Client: The target is a DUF6922 domain-containing protein from Ignavibacteria: MNKLSEKQKKYFWDCNFDELNFEDHKKFILIRLLTFADFEGIKFILKNYSAKEVNDYINSKGAMTLTHNNLCFWQKLTKYDELWEK

The starting nanobody, numbered sequentially, is: QVQLQESGGGLVQAGGSLRLSCAASGTLDNVLADGWYRQAPGKEREFVAAIRLFGTIKYADSVKGRFTISRDNAKNTVYLQMNSLKPEDTAVYYCAVLSFRSGGNSFYDYWGQGTQVTVSS

Co-folded model of the target and the binder:
């Protein structure tokens, strides 16, 4: 079942959204949402990804791809394991 | 600014009950979770219970089935009903609100000053 819905379409302006599948493109979707997160994107990440998955990205490549404020935001959120549905 | 005020702590015998309250004052932005944490002497602060963004509730395994978190939105108050208390539940209990402010993606955690719960055997 594809967890993506029309609520996420705005983050994927540069590809065919109808061909995106959450299970097949999980890492690409995560990187995009971490970069452009608004409240809808934050809700999607907290529901569908684990704190570990996000923490692994931000500790590896996050400093090179995220703004300072955005990196700090996700670093703080991953410390609260209870926020994450997974 | 948000201020959190806990109440309801005290001394109780094992097997007893207490109800903690956390009243919030001020304006809260997008709330990600309301929760309770506790810290026993010489130990790290640990998660107890939270009401999360989607309305789902999470409990730490050590309190599941014994503690109940709830929220009264009209009073802007979060409660922790603690039943079947054990000596290992002895700790300072802190309420917390985790929030998000759009426009710069700012995360804020707000903490109360804590309330002591002591369970004697």
């Amino acid at each position: 079942m594809n967890k993506l819905s029309e609520k996420q379409k705005k983050y994927f302006w540069d590809c065919n959204f109808d061909e995106l599948n959450f299970e097949d493109h999980k890492k690409f979707i995560l990187i995009r949402l971490l970069t452009f997160a608004d409240f809808e994107g934050i809700k999607f990440i907290l529901k569908n990804y684990s704190a570990k998955e996000v923490n692994d990205y931000i500790n590896s490549k996050g400093a090179m791809t995220l703004t300072h404020n955005n990196l700090c935001f996700w670093q703080k959120l991953t410390k609260y394991d209870e926020l994450w549905e997974k | 600014q948000v201020q959190l005020q806990e109440s309801g702590g005290g001394l109780v015998q094992a097997g007893g009950s207490l109800r903690l309250s956390c009243a919030a004052s001020g304006t809260l932005d997008n709330v990600l979770a309301d929760g309770w944490y506790r810290q026993a002497p010489g130990k790290e602060r640990e998660f107890v219970a939270a009401i999360r963004l989607f309305g789902t509730i999470k409990y730490a395994d050590s309190v599941k089935g014994r503690f109940t978190i709830s929220r009264d939105n009209a009073k802007n108050t979060v409660y922790l009903q603690m039943n079947s208390l054990k000596p290992e539940d002895t700790a300072v209990y802190y309420c917390a609100v985790l929030s998000f402010r759009s426009g710069g993606n700012s995360f804020y955690d707000y903490w109360g000053q804590g309330t002591q719960v002591t369970v004697s055997s």

All structures and binding changes here are computed rather than measured, with each variant judged by a prediction model's score for its interface.

What do A33S and F107L do together?

Consultant: In CDR1, A33 grazes the target's L83, while F107 in CDR3 rests on its F73, K76, L77 and Y80. Predicted binding is improved, making this variant the template for further substitutions. S33 settles against L83; L107 gives up Y80 but adds a backbone hydrogen bond to K76, which also forms a salt bridge with the binder's D109. Either substitution could be responsible.

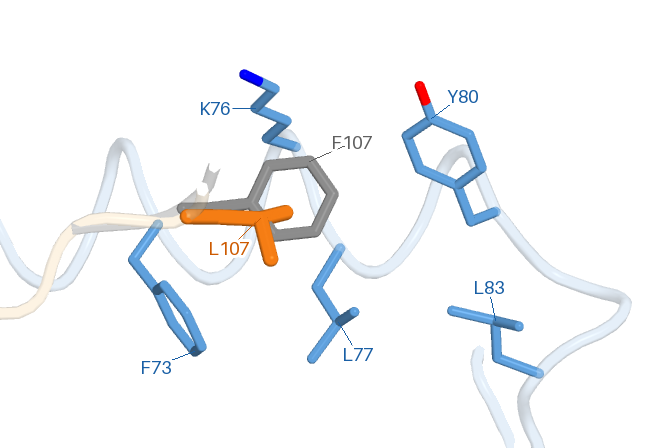
F107L beside target F73, K76, L77 and Y80, with the old side chain gray, the new one orange and the target blue. In every panel, a dashed line is a polar contact in that particular model; some don't hold up in repeat predictions, and the text doesn't count them.

Client: And N105V?

Consultant: This CDR3 asparagine hydrogen-bonds to the target's N70. Predicted binding is essentially unchanged, so the template stays. Valine leans on the target's F73 instead, perhaps an even trade of polar for hydrophobic contact.

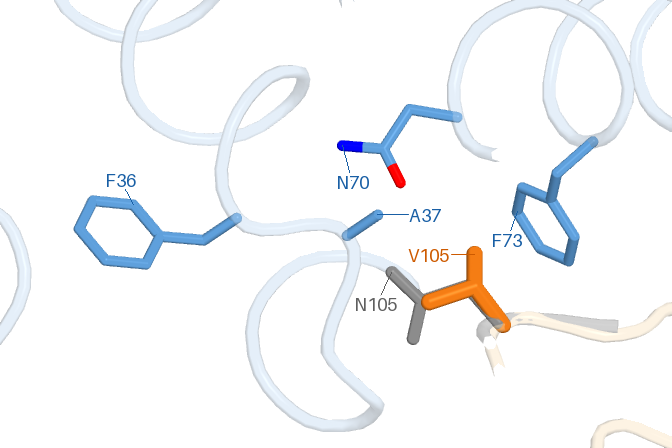
N105V with target N70 and F73.

Client: What about S33N?

Consultant: S33 sits against the target's L83. The variant underperforms in silico. Asparagine keeps that contact, but CDR2 loses links to the target's K47, W84 and E85, suggesting that the larger residue disturbs the neighboring loop in this template.

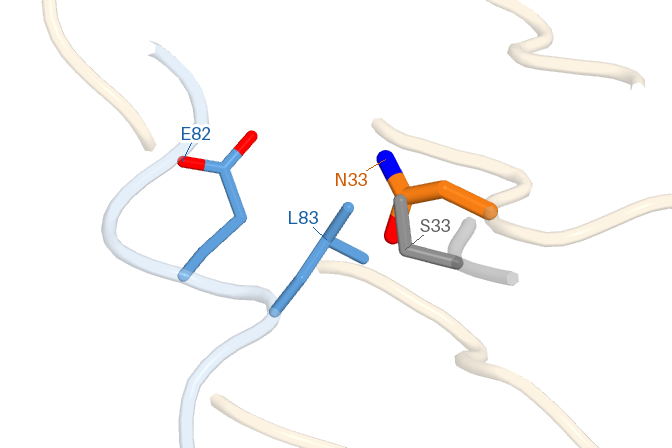
S33N with target E82 and L83.

Client: How do L107W and D109Y fare?

Consultant: L107 lies on the target's F73, K76 and L77, and D109 bonds to its K76 and Y80. The pair is strongly disfavored by the calculation, and no reliable complex emerges. Two bulky rings may crowd this patch, and tyrosine cannot keep the salt bridge.

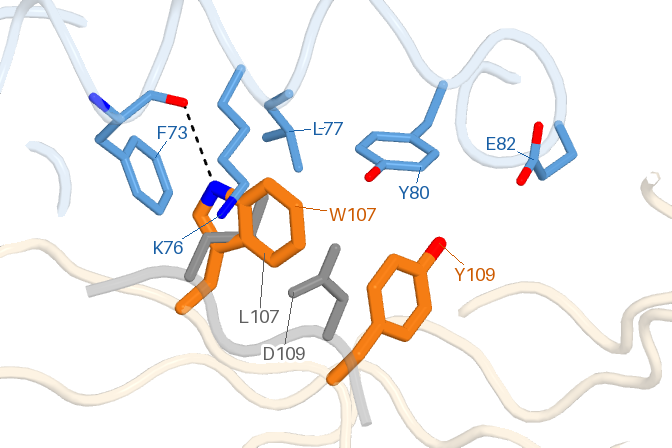
L107W and D109Y near target F73, K76, L77 and Y80.

Client: What happens with L32Y and K58R?

Consultant: L32 in CDR1 touches the target's F39, and K58 in CDR2 brushes its E82. Predicted binding is reduced. Y32 reaches the target's I42, L46, F73, L77 and L83, and R58 pairs with its D81. However, the pose shifts and the binder's R52 loses its salt bridge to target E85, which may offset those gains.

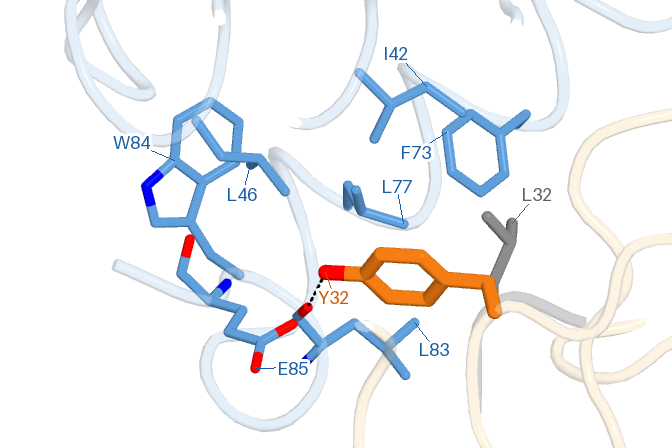
L32Y near target I42, L46, F73, L77 and L83, with the old binder overlaid on the new pose.

Client: And R52K?

Consultant: R52 in CDR2 hydrogen-bonds to the target backbone at E82 and W84 and forms a salt bridge with E85. Lysine is inferior by the score. Of those bonds it keeps only the one to W84, so charge alone seems insufficient to replace arginine's network.

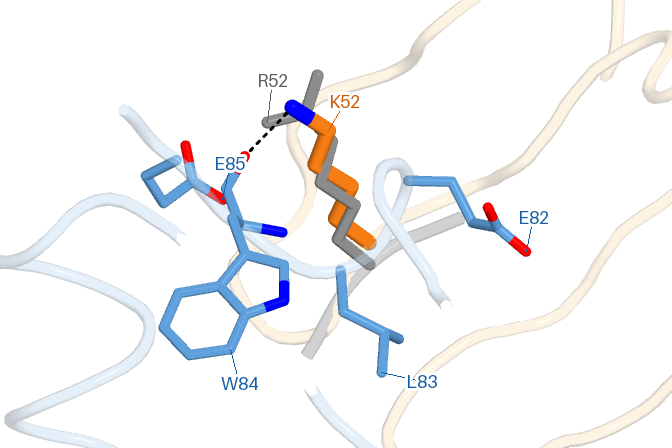
R52K with target E82, W84 and E85.

Client: What of S33I with D109E?

Consultant: S33 meets the target's L83, and D109 its K76 and Y80. This combination is predicted to diminish binding. I33 adds contact with target E82 and E109 retains Y80, but the salt bridge and L107's backbone bond to K76 both disappear, a plausible cost.

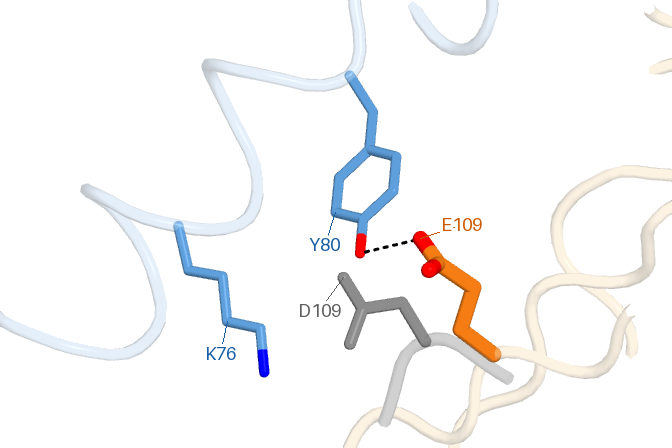
D109E with target K76 and Y80.

Client: How about R52N and I57T?

Consultant: R52 engages the target's E82 through E85, while I57, also in CDR2, has no steady partner. The variant outperforms in silico and becomes the template. N52 bonds to the target backbone at E82 and E85, which T57 skims. The binder's S33 takes over from framework Y37 in bonding to E82. A short amide may suit this exposed backbone, though T57 could contribute.

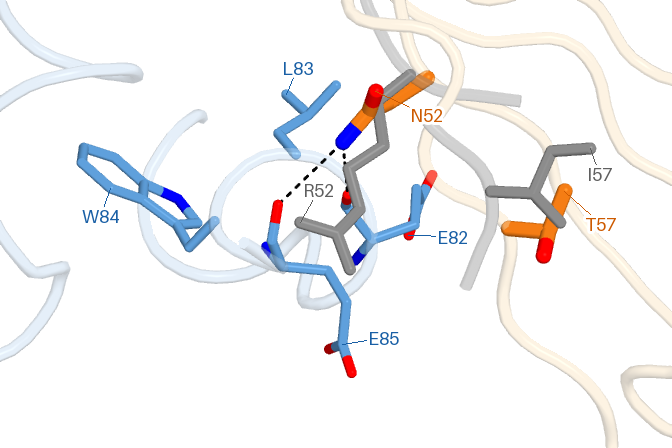
R52N and I57T along target E82 to E85.

Client: What do N30W and L53D do?

Consultant: N30 in CDR1 rests on the target's F39, and L53 in CDR2 on its K43. Predicted binding is sharply reduced, with no trustworthy pose. Aspartate might seem to suit a lysine, but leucine probably uses its hydrocarbon stem; tryptophan may also be too large.

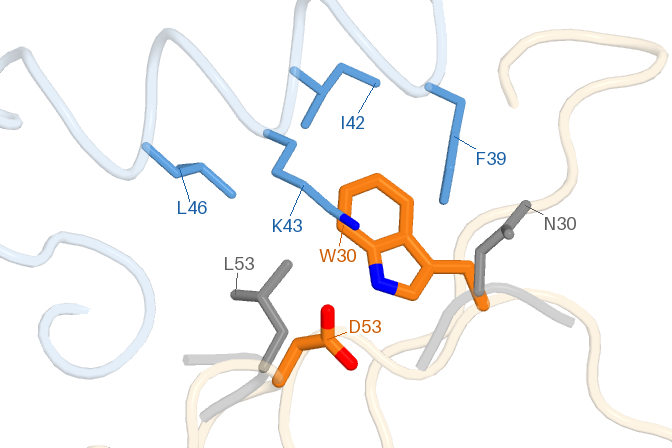
N30W and L53D near target F39 and K43.

Client: And L32E, L98F, F100Y and L107V together?

Consultant: L32 and the CDR3 residues L98, F100 and L107 cover the target's F39, I42, F73, K76, L77, Y80 and L83. The variant is far inferior by the score, and its placement is uncertain. Adding charge and reshaping several side chains probably spoils this largely hydrophobic fit, but no single cause can be isolated.

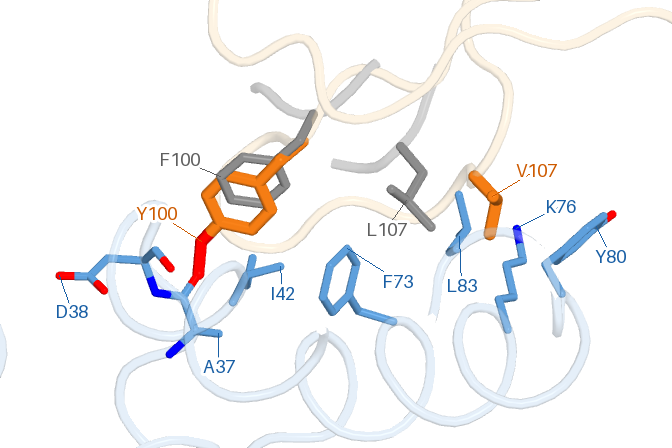
F100Y and L107V near target I42, F73, K76 and Y80.

Client: What about K58G with D109E?

Consultant: K58 lies against the target's E82, and D109 hydrogen-bonds to its Y80. The calculation disfavors the pair. The binder docks differently, with G58 grazing target A37 and E109 pairing with target K43 close to the like-charged E40. Removing the lysine may release an anchor.

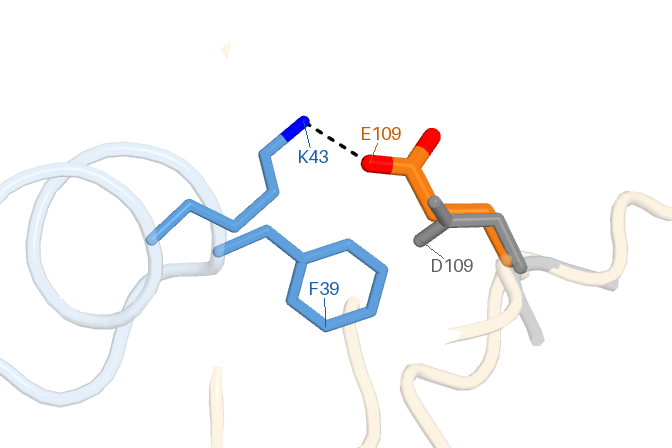
D109E near target F39 and K43, with the old binder overlaid on the new pose.

Client: And L32P with N52D?

Consultant: L32 contacts the target's F39 and L83, and N52 bonds to its backbone. The variant underperforms badly in silico, yielding no dependable structure. Proline could distort CDR1, while aspartate loses a hydrogen-bond donor and brings negative charge to an acidic stretch.

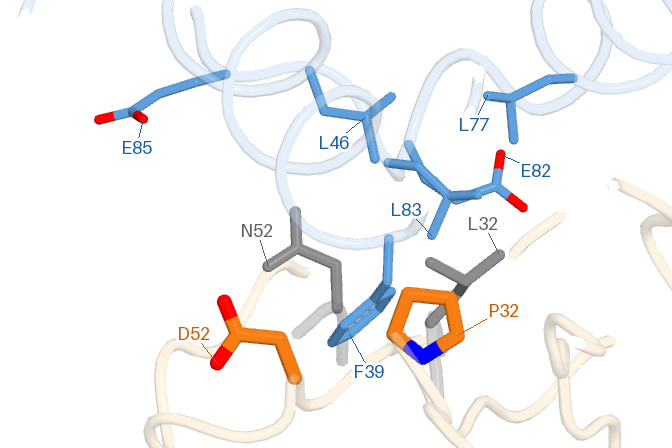
L32P and N52D near target F39, E82, L83 and E85.

Client: How does L53F do?

Consultant: L53 leans on the target's K43. Predicted binding is reduced. The ring also reaches target L46, but the binder's S33 and N105 lose contacts with target E82 and A37, so the bulk may unsettle the wider fit.

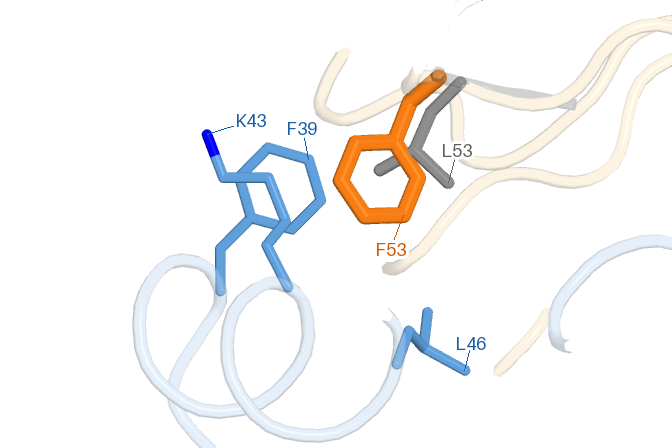
L53F with target K43 and L46.

Client: What about F54K?

Consultant: F54 in CDR2 spans the target's K43, L46 and K47. Lysine is predicted to diminish binding greatly, and no convincing pose remains. This template may depend on the ring's packing there.

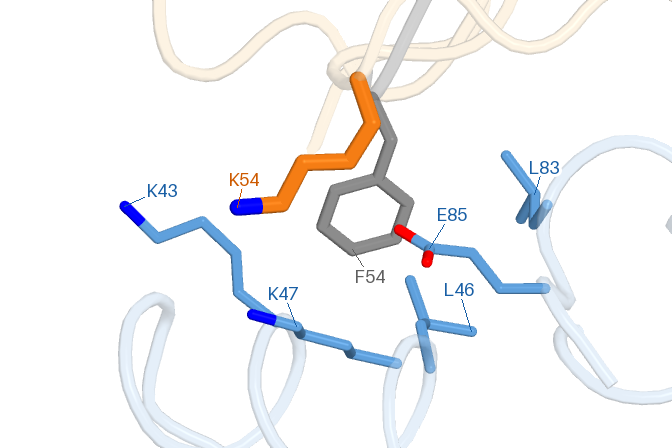
F54K near target K43, L46 and K47.

Client: What comes of T56G, G104R, N105V and Y108I?

Consultant: T56 in CDR2 touches the target's E85 and K86, and N105 its A37 and F73; G104 and Y108 in CDR3 lack steady partners. The variant is superior by the score and is the new template. R104 makes a backbone hydrogen bond to target N69, V105 stays on F73, G56 keeps only faint contact and I108 has none. The binder's L107 regains target Y80, although D109 loses its bond there. CDR3 may sit better, but the credit cannot be divided.

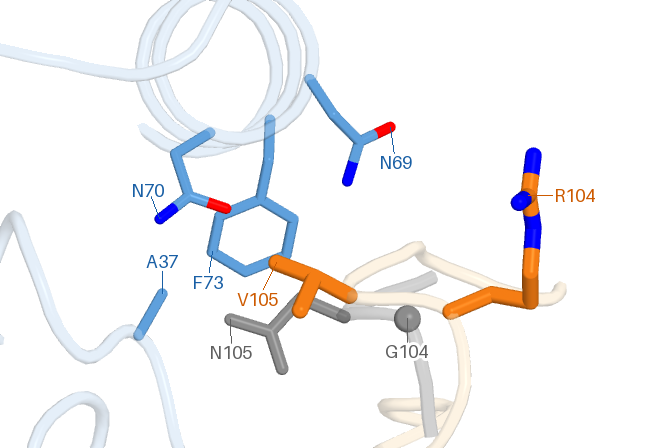
N105V and G104R near target A37, N69 and F73.

Client: And F54K on this template?

Consultant: F54 still covers the target's K43, L46 and K47. This time predicted binding is about unchanged, and the template stands. Lysine lies along L46 and K47 and hydrogen-bonds to the target backbone at L46 and E85. Better anchoring elsewhere may make the ring dispensable.

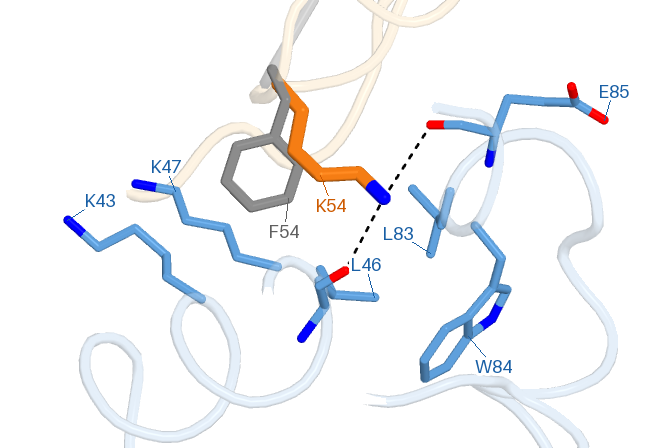
F54K with target L46, K47 and E85.

Client: What about S33N with D109S?

Consultant: S33 now only grazes the target's E82 and L83, and D109 its Y80. The variant is level by the score and is not kept. N33 rests on L83, while S109 has no steady partner. Both positions appear less constrained in this template.

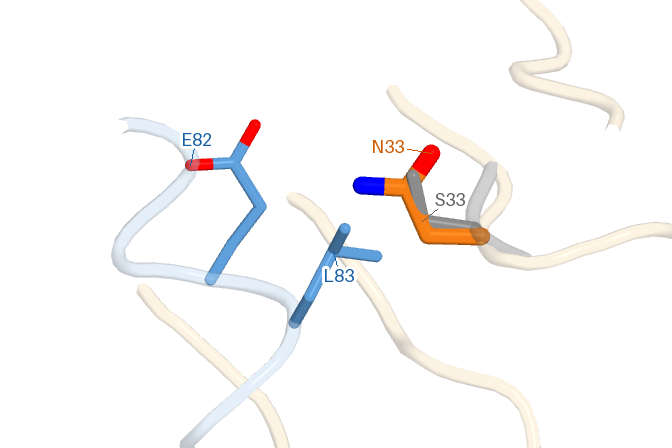
S33N beside target E82 and L83.

Client: And D109Q?

Consultant: D109 has just that faint contact with the target's Y80. Glutamine is favored by the calculation and joins the template. It touches Y80 just as lightly, so the contacts do not explain the gain.

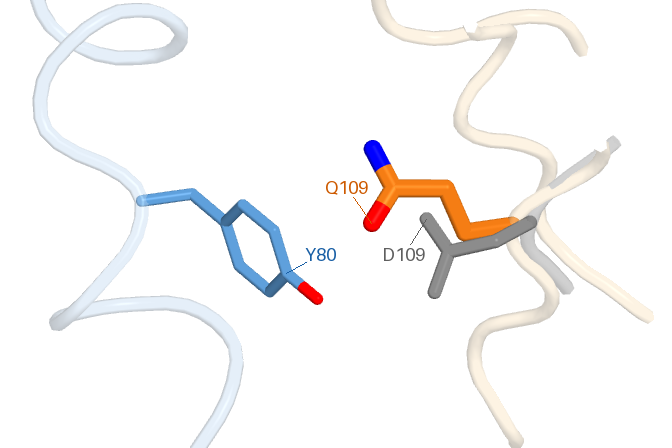
D109Q beside target Y80.

Client: How do F54K and G103S fare?

Consultant: F54 rests on the target's K43, L46 and K47, and G103 in CDR3 has no steady contact. Predicted binding is little changed, so neither is adopted. K54 again bonds to the target backbone at L46 and E85, perhaps compensating for the ring. S103 finds no partner, and V105 loses a backbone bond to target N69.

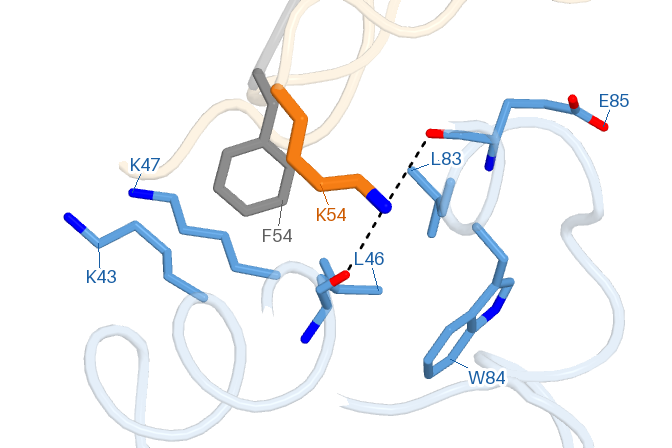
F54K near target L46, K47 and E85.

Client: Which design is best overall?

Consultant: The one carrying A33S, R52N, T56G, I57T, G104R, N105V, F107L, Y108I and D109Q. Its modelled interface is confident, and its predicted binding is far better than the start's: QVQLQESGGGLVQAGGSLRLSCAASGTLDNVLSDGWYRQAPGKEREFVAAINLFGGTKYADSVKGRFTISRDNAKNTVYLQMNSLKPEDTAVYYCAVLSFRSGRVSLIQYWGQGTQVTVSS

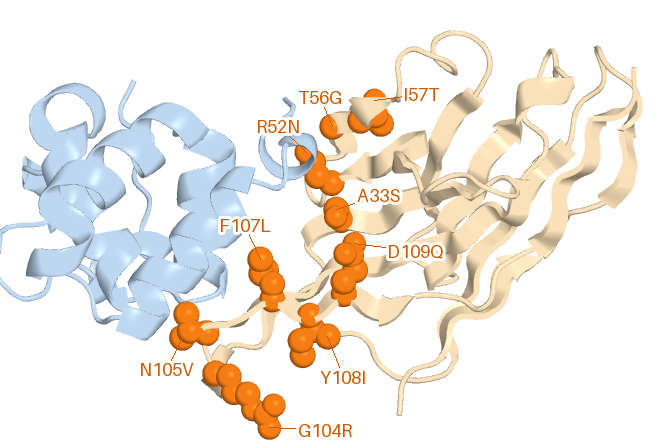
The final complex, with the target pale blue, the binder pale orange and side chains differing from the start as orange spheres.

Client: What does this target want from a binder?

Consultant: The predictions favor hydrophobic side chains at binder positions 32, 98, 100 and 107, covering the target's F39, I42, F73, L77, Y80 and L83. At the acidic stretch, they favor N52 bonding to the target backbone and K58 against target D81 and E82. Binder L53 and F54 cover target K43, L46 and K47, with lysine at 54 tolerated only in later templates. CDR3 meets target N69 through backbone bonds at 104 and 105, and glutamine is preferred to aspartate at 109.

The predictions disfavor phenylalanine at 53, lysine at 52 and, in combinations that leave individual blame uncertain, acidic residues at 32, 52, 53 or 109 and bulky rings at 30, 32, 98, 107 or 109. Extra local contacts seem to help little when they disturb the rest of the interface.